Interviewer: Which surface does this minibinder cover on its target, a nucleotidyltransferase family protein from Vagococcus?

The target is: MFETKVREIIENNQEIMDVLTIIEELNLKEGCLCAGTIRNLIWQELFEDSKGSKILTDVDVIFFDPEMSYDETLKREKELNSNTPNYQWELKNQVYMHVHHPNQTPYKSVEDAISNFPERCTAVGAYLKNGRLQLIAPFGWEDNITGIVRPTPSFSESLTHLAYYKKRVVSKDWQIRWPKLIIKED

The starting binder is: MSLFRRRRGGDDDDDYFDAFDLLEFLLDEENDELLDAFFEEYGISADVDDDGDEQVEQYLNRQRQYFPTPQDYQLFERRFRELFQRYRRRRRRR

Here is the predicted structure of the unmutated complex.
């Protein structure tokens, strides 16, 4: 099962497990590691030449708190970056991110927000609950494990968002580092 | 500081969707069809005889309720209005 492979990759990586522990200790409402941090970890393990760079530098954290302001989020982000300077932490409250999507109703959870990320392989999350790894993947893990890059429904079903996805995958140029990735247009 | 950061140091980490980056891209590419589609998806008419002001106010007023503070909303509102004015100026030139 693809999820079993993802659990193995994450649980055998002490650096990611330490990051997940820090996120749990932040006690953010529905806080989780997400997006590029997890996607790139899986790609590094499966598709990178053994002598490539494997530095975990960017840590994407999301949460869902209707009561936390943007200024308080930035304050916590700055403290986290100051206290753990080996990483570049980004914290993003998902409570109003639906405004970026046409006809999207308010999100009910972090998982709702994740399902609206640009790529299915980016639409992923992970967190610890009582020290135990929990995974979020509305579209499954197959694309991550097989190296497929394609848009989520939100991005494939809108002309403007599909244009963004196409521009984004060109700009990211992921195949330079991971040449076995297969980039889909839709 | 902008509510919707465009990027941070190191590798570019823009995995979160930011419609303002998309809109800036469409304005820079001068892609009228997609610009019109962008605003139509948000309920703002692309009709050249409709300046869209009432629709923009209705859209923005509906979004106010989702922001934890008035300051969060004001950052979003200011950026949206700036990009809409660029679109309006371009539309008028057509």
């Amino acid at each position: 099962m693809f999820e079993t492979k993802v659990r193995e990759i994450i649980e055998n990586n002490q650096e990611i497990m330490d990051v997940l522990t820090i996120i749990e200790e932040l006690n953010l409402k529905e806080g989780c590691l997400c997006a590029g941090t997890i996607r790139n970890l899986i790609w590094q393990e499966l598709f990178e030449d053994s002598k490539g760079s494997k530095i975990l530098t960017d840590v994407d954290v999301i949460f869902f708190d209707p009561e936390m302001s943007y200024d308080e989020t930035l304050k916590r982000e700055k403290e986290l970056n100051s206290n753990t300077p080996n990483y570049q932490w980004e914290l993003k409250n998902q409570v109003y991110m639906h405004v970026h999507h046409p006809n999207q109703t308010p999100y009910k959870s972090v998982e709702d927000a994740i399902s609206n990320f640009p790529e299915r392989c980016t639409a992923v999350g992970a967190y610890l609950k009582n020290g135990r790894l929990q995974l979020i993947a509305p579209f499954g893990w197959e694309d991550n494990i097989t190296g497929i890059v394609r848009p989520t429904p939100s991005f494939s079903e809108s002309l403007t968002h599909l244009a963004y996805y196409k521009k984004r995958v060109v700009s990211k140029d992921w195949q330079i580092r991971w040449p076995k990735l297969i980039i889909k247009e839709d | 500081m902008s509510l919707f950061r465009r990027r941070r140091g190191g590798d570019d980490d823009d995995d979160y969707f930011d419609a303002f980056d998309l809109l800036e891209f469409l304005l820079d590419e001068e892609n009228d069809e997609l610009l019109d589609a962008f605003f139509e998806e948000y309920g703002i008419s692309a009709d050249v005889d409709d300046d869209g002001d009432e629709q923009v106010e209705q859209y923005l007023n509906r979004q106010r309720q989702y922001f934890p503070t008035p300051q969060d909303y004001q950052l979003f509102e200011r950026r949206f209005r700036e990009l809409f004015q660029r679109y309006r100026r371009r539309r008028r030139r057509r």

Designer: It covers several helices, their neighboring loops and some strands, using a long acidic loop and four helices of its own. All structures and outcomes here are computed predictions, not laboratory measurements.

Interviewer: What does A19P+L75Q do?

Designer: It is predicted to bind more tightly and becomes the reference, the design we build on and compare with. In helix 1, Pro19 keeps alanine's backbone hydrogen bond to target His100 and now rests against target Met97 and Val99. In helix 4, Gln75 largely loses leucine's contact with target Tyr70. Proline's rigid ring may suit that nonpolar patch, though neither substitution is tested alone.

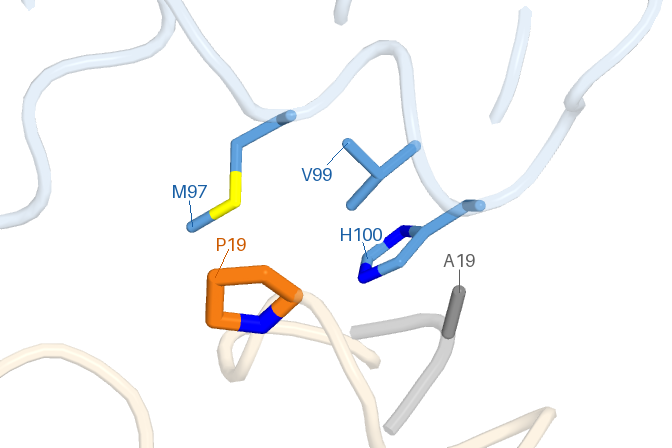
A19P beside target Met97, Val99 and His100, with the old side chain gray, the new one orange and target residues blue. Here and below, any dashes link polar atoms that lie close in one sampled model; the text counts only contacts that most of the models share.

Interviewer: And F17Y+Q75I?

Designer: Predicted binding is reduced. Loop residue Phe17 lies against target Cys34, Asp60, Ile62 and Lys92, whereas Tyr17, in a repositioned binder, meets target His100 and Phe155 and hydrogen-bonds to His161. Binder position 75 stays marginal. Binder Asp18 loses its salt bridge to target Lys92, which may contribute.

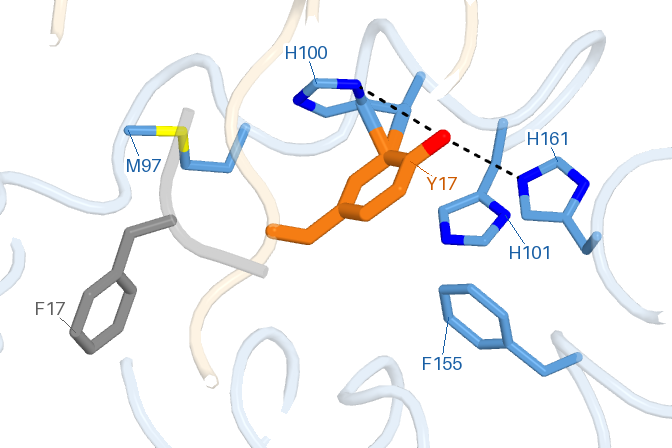
F17Y with target His100, Phe155 and His161.

Interviewer: How does F25D+L34Q fare?

Designer: It scores far below the reference. Phe25 in helix 1 covers target Ala163, Tyr164 and Lys167, and Leu34 in helix 2 covers target Leu159 and Thr160. Both polar replacements only graze this target helix, and the binder moves, suggesting that the surface needs nonpolar cover.

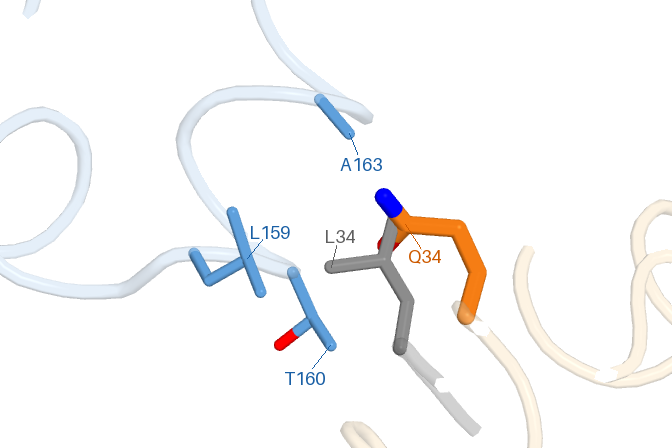
L34Q with target Leu159, Thr160 and Ala163.

Interviewer: What about D15L+F38W?

Designer: The calculation strongly disfavors it. Asp15, in the binder's loop, forms salt bridges with target Arg39 and Arg168 and a hydrogen bond to the Gly36 backbone. Leucine's side chain can do neither and lies by target Asp60, Glu90 and Lys92. In helix 2, Trp38 keeps target Thr160 but trades Pro102 and His161 for His100. Lost charge pairing is a plausible cause.

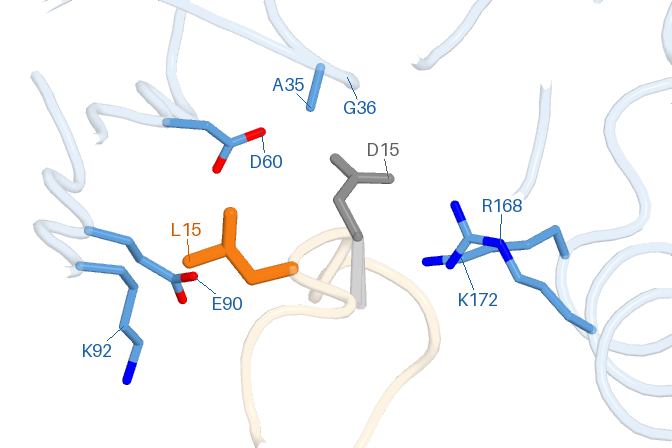
D15L with target Gly36, Asp60, Lys92 and Arg168.

Interviewer: What happens with R7K+Y42N?

Designer: Predicted binding is essentially unchanged, so the reference stays. Loop residue Arg7 only brushes target Glu90, while Tyr42 in helix 2 touches target Pro102 and hydrogen-bonds to the Val99 backbone. Neither replacement holds a contact. The binder resettles, and new contacts, such as its Asp21 against target Tyr164, may compensate.

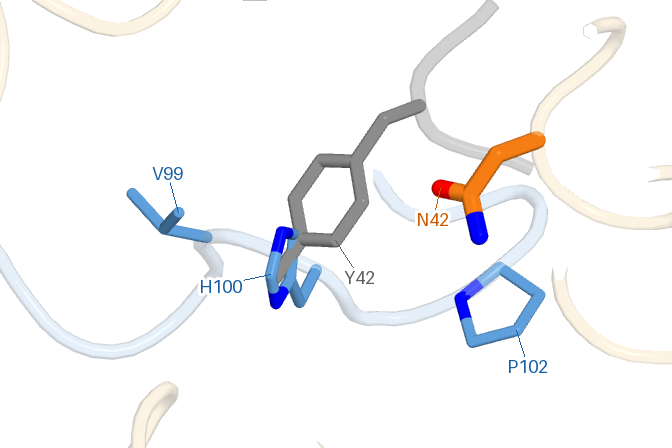
Y42N with target Val99, His100 and Pro102.

Interviewer: And L22W+Y59N?

Designer: This design is predicted to bind more weakly. In helix 1, Trp22 retains leucine's contacts with target His161 and Tyr164, adding Thr160 and a hydrogen bond to the His100 backbone. Asn59 in helix 3 loses a faint contact with target Val99. The binder is displaced, perhaps to accommodate the bulky indole.

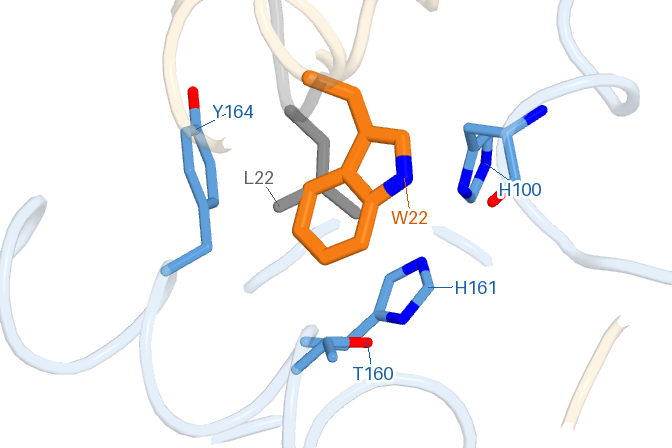
L22W with target His100, Thr160, His161 and Tyr164.

Interviewer: Where does Y16F+Q63R land?

Designer: It scores below the reference. The binder's Tyr16 hydrogen-bonds to target His100 and lies against Pro118, Phe155 and Tyr164. Phe16, lacking the hydroxyl, sits instead on the target strands at Cys34, Asp60, Ile62 and Lys92. In helix 3, Arg63 exchanges a hydrogen bond to target His98 for one to the His101 backbone. Either change could be responsible.

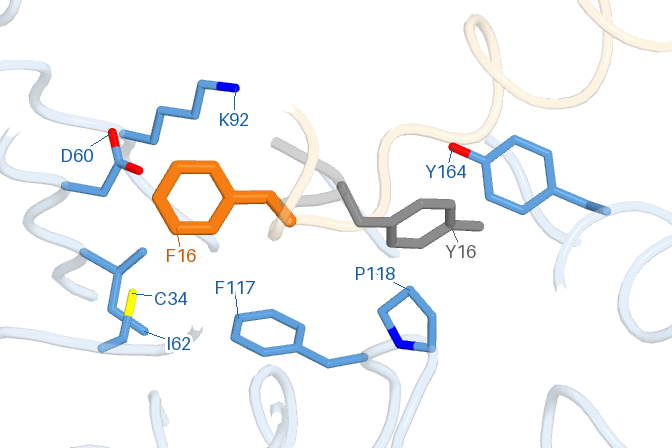
Y16F with target Cys34, Ile62, Lys92, Pro118 and Tyr164.

Interviewer: What about Y16I+Y42R?

Designer: Predicted binding is improved, and both substitutions join the reference. Ile16 leaves tyrosine's site for target Cys34, Asp60, Ile62, Glu90 and Lys92, and its backbone hydrogen-bonds to that lysine. Binder Phe17 now reaches target Pro118. Arg42 bonds to the target backbone at His100 instead of Val99. A branched aliphatic side chain may fit the strands well, but the gain belongs to the pair.

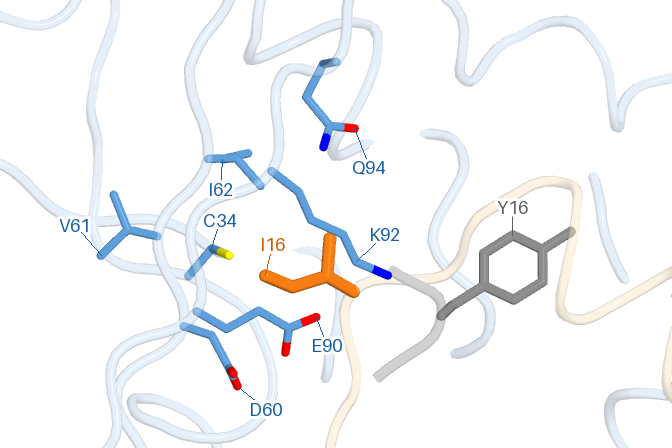
Y16I with target Cys34, Asp60, Ile62, Glu90 and Lys92.

Interviewer: How does R5Y+G9D compare?

Designer: It scores level with the reference and is not kept. Binder Arg5 only skims target Tyr70 and Leu74, Tyr5 makes no lasting contact, and position 9 makes none as glycine or aspartate. These loop positions appear to contribute little.

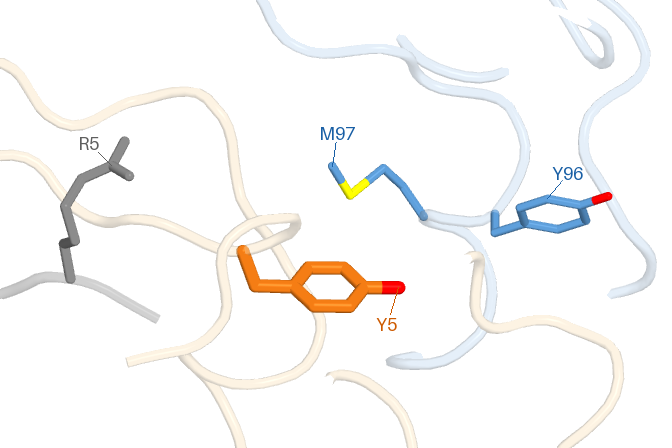
R5Y with target Tyr96 and Met97.

Interviewer: And R7Q+E29M?

Designer: It is predicted to bind worse. Binder position 7 is free of the target before and after. Glu29 in helix 1, however, forms a salt bridge with target Lys167 that uncharged methionine cannot replace, making this the likelier cause.

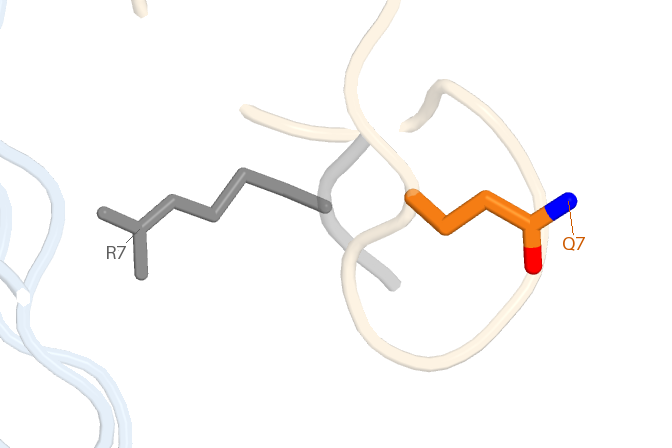
R7Q, with no target residue near enough to draw.

Interviewer: What does F4Y+I16L do?

Designer: The calculation has no clear preference, so the reference stands. Loop residue 4 goes from grazing target Tyr70 to touching Met97. Leu16 keeps most of isoleucine's contacts, including the backbone hydrogen bond, while swapping target Cys34 for Phe117. The site seems to accept either aliphatic shape.

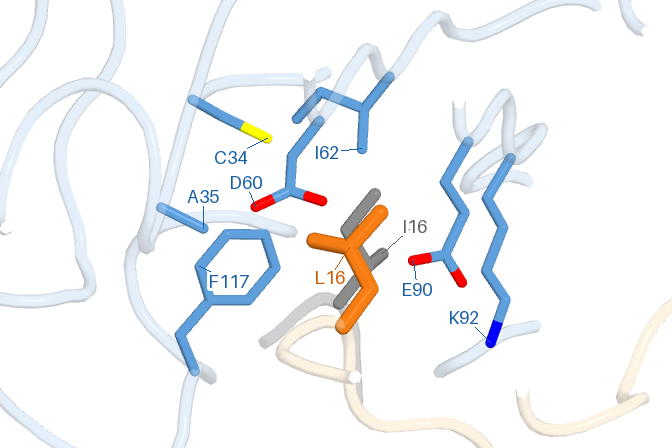
I16L with target Cys34, Ile62, Lys92 and Phe117.

Interviewer: What of E30D+R88K?

Designer: Predicted binding is unchanged, and neither is carried forward. Both substitutions preserve charge, one in a binder loop and one in helix 4, and neither position engages the target before or after.

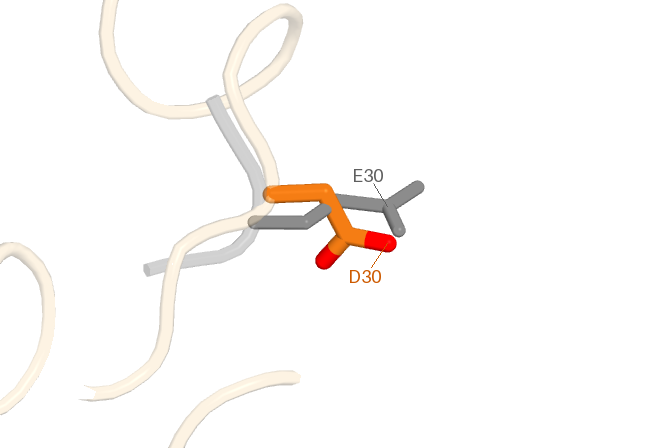
E30D, with no target residue within drawing range.

Interviewer: How does P19E+P68D fare?

Designer: It is predicted to bind far more weakly. Binder Pro19 nestles against target Met97, Val99 and His100, and loop residue Pro68 against target Val95 and Tyr96. Glu19 instead hydrogen-bonds to target His101 and His161, Asp68 hardly makes contact, and the binder reorients. Carboxylates probably suit this largely nonpolar stretch poorly, and losing proline's rigidity may add to the cost.

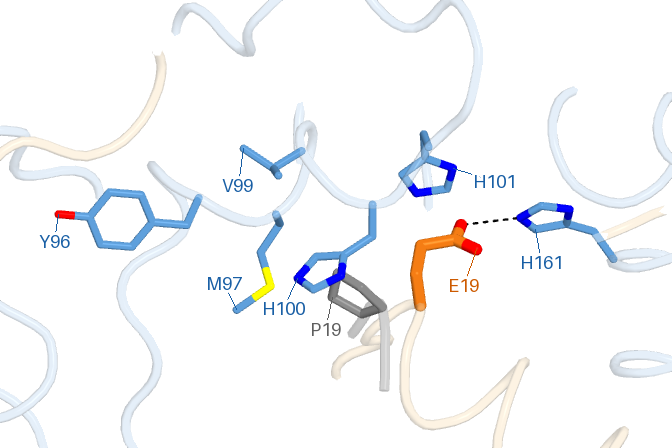
P19E with target Met97, Val99, His100, His101 and His161.

Interviewer: And L34Q+R42E?

Designer: The calculation disfavors it. Gln34 keeps target Ala163 and makes a backbone hydrogen bond to Thr160, but gives up leucine's nonpolar contact with Leu159 and Thr160. Glu42 replaces the bond to target His100 with bonds to His101 and Asn103. These apparently fail to offset the losses, which include binder Glu29's salt bridge.

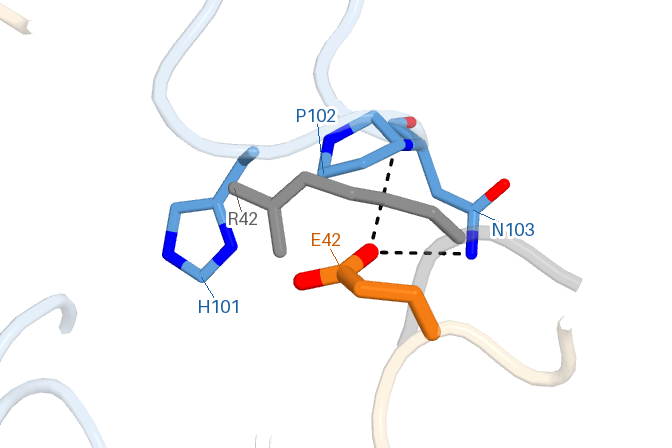
R42E with target His101, Pro102 and Asn103.

Interviewer: What happens with F25N+F67Y?

Designer: Predicted binding is sharply reduced. Asn25 still touches target Tyr164 and Lys167, even hydrogen-bonding to the lysine, but loses Ala163. Loop residue Tyr67 keeps target Tyr96 and loses Val99. Both designs that remove binder Phe25 fall steeply, suggesting that its ring matters, although each carries a second substitution.

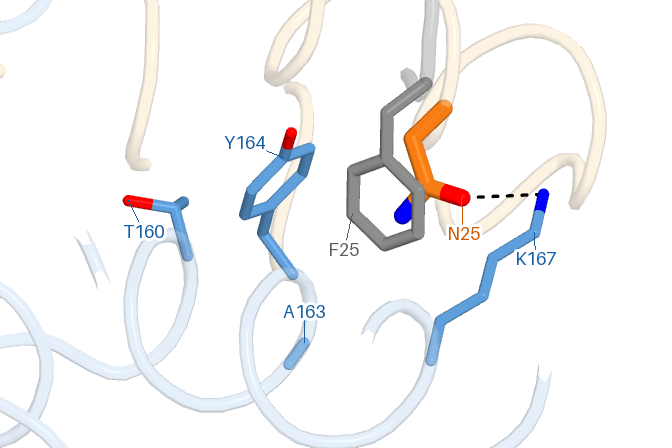
F25N with target Ala163, Tyr164 and Lys167.

Interviewer: What about D21M+Y66I?

Designer: It scores about the same, leaving the reference in place. Met21 in helix 1 touches target Tyr164 as aspartate does. Ile66 in helix 3 retains tyrosine's contacts with target Tyr96, His98 and Pro106, dropping Val99, so an aromatic ring seems optional there.

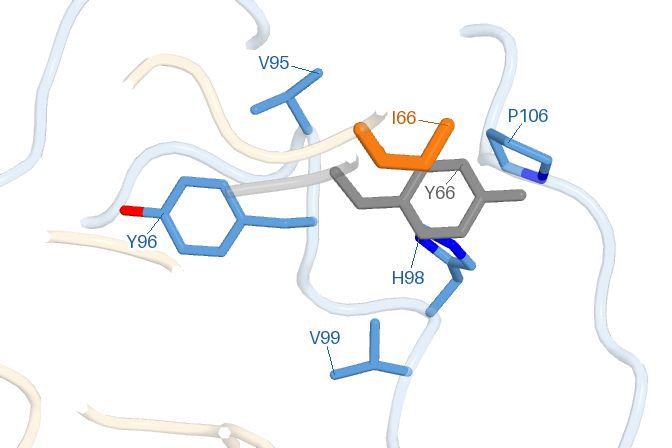
Y66I with target Tyr96, His98, Val99 and Pro106.

Interviewer: How does R42N+P68F compare?

Designer: It is predicted to bind worse. The shorter Asn42 loses arginine's hydrogen bond to target His100, and Phe68 keeps target Tyr96 but trades Val95 for Tyr70. The binder slides, and its Ile16 loses the bond to target Lys92. Asn42 is tolerated in an earlier design, which tentatively points to phenylalanine's bulk.

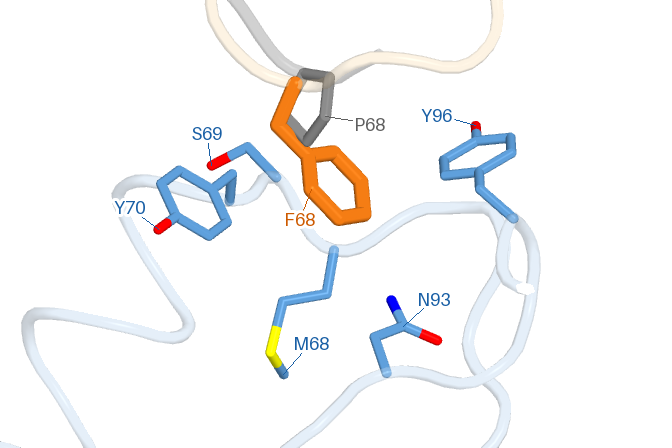
P68F with target Ser69, Tyr70 and Tyr96.

Interviewer: And R7Y+F17I?

Designer: Predicted binding holds steady, and the reference is retained. Tyr7 gains a contact with target Glu90 that arginine lacks. Ile17 meets the same target residues as phenylalanine, namely His100, Pro118, Phe155 and Tyr164, so nonpolar character may matter more here than aromaticity.

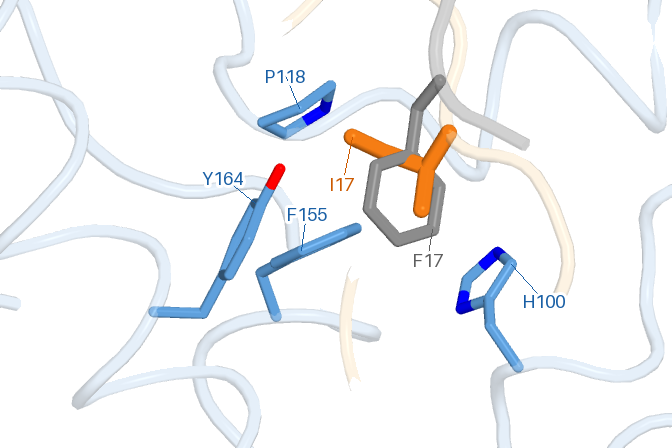
F17I with target His100, Pro118, Phe155 and Tyr164.

Interviewer: Which design comes out best overall?

Designer: The one carrying Y16I+A19P+Y42R+L75Q. It is predicted to bind far better than the starting binder, with a confidently modelled interface.

Its sequence is: MSLFRRRRGGDDDDDIFDPFDLLEFLLDEENDELLDAFFEERGISADVDDDGDEQVEQYLNRQRQYFPTPQDYQQFERRFRELFQRYRRRRRRR

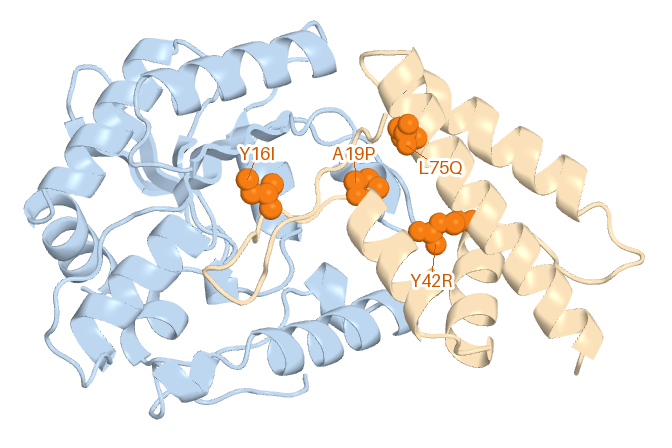
The final complex, with the target pale blue, the binder pale orange and the side chains from Y16I+A19P+Y42R+L75Q as orange spheres.

Interviewer: So what does this target want from a binder?

Designer: Because substitutions come in pairs, each position's role is an inference. The predictions favor isoleucine or leucine at binder position 16, against the target strands, and phenylalanine or isoleucine at 17, near target Phe155. They favor compact prolines at binder positions 19 and 68, along the target stretch from Val95 to His100, and the binder's nonpolar Phe25 and Leu34 over the target helix from Leu159 to Lys167.

They also favor acids facing the target's basic residues: binder Asp15 for target Arg39 and Arg168, and binder Glu29 for target Lys167. Binder Arg42 can reach the target backbone, though its own contribution is uncertain, while binder positions 5, 9, 21, 30, 66 and 88 tolerate the changes tried.

The calculations disfavor designs that remove those acids, put polar side chains at binder positions 19, 25, 34 or 68, or add large rings at 22 or 68. In these models, new hydrogen bonds repeatedly fail to make up for lost nonpolar contact.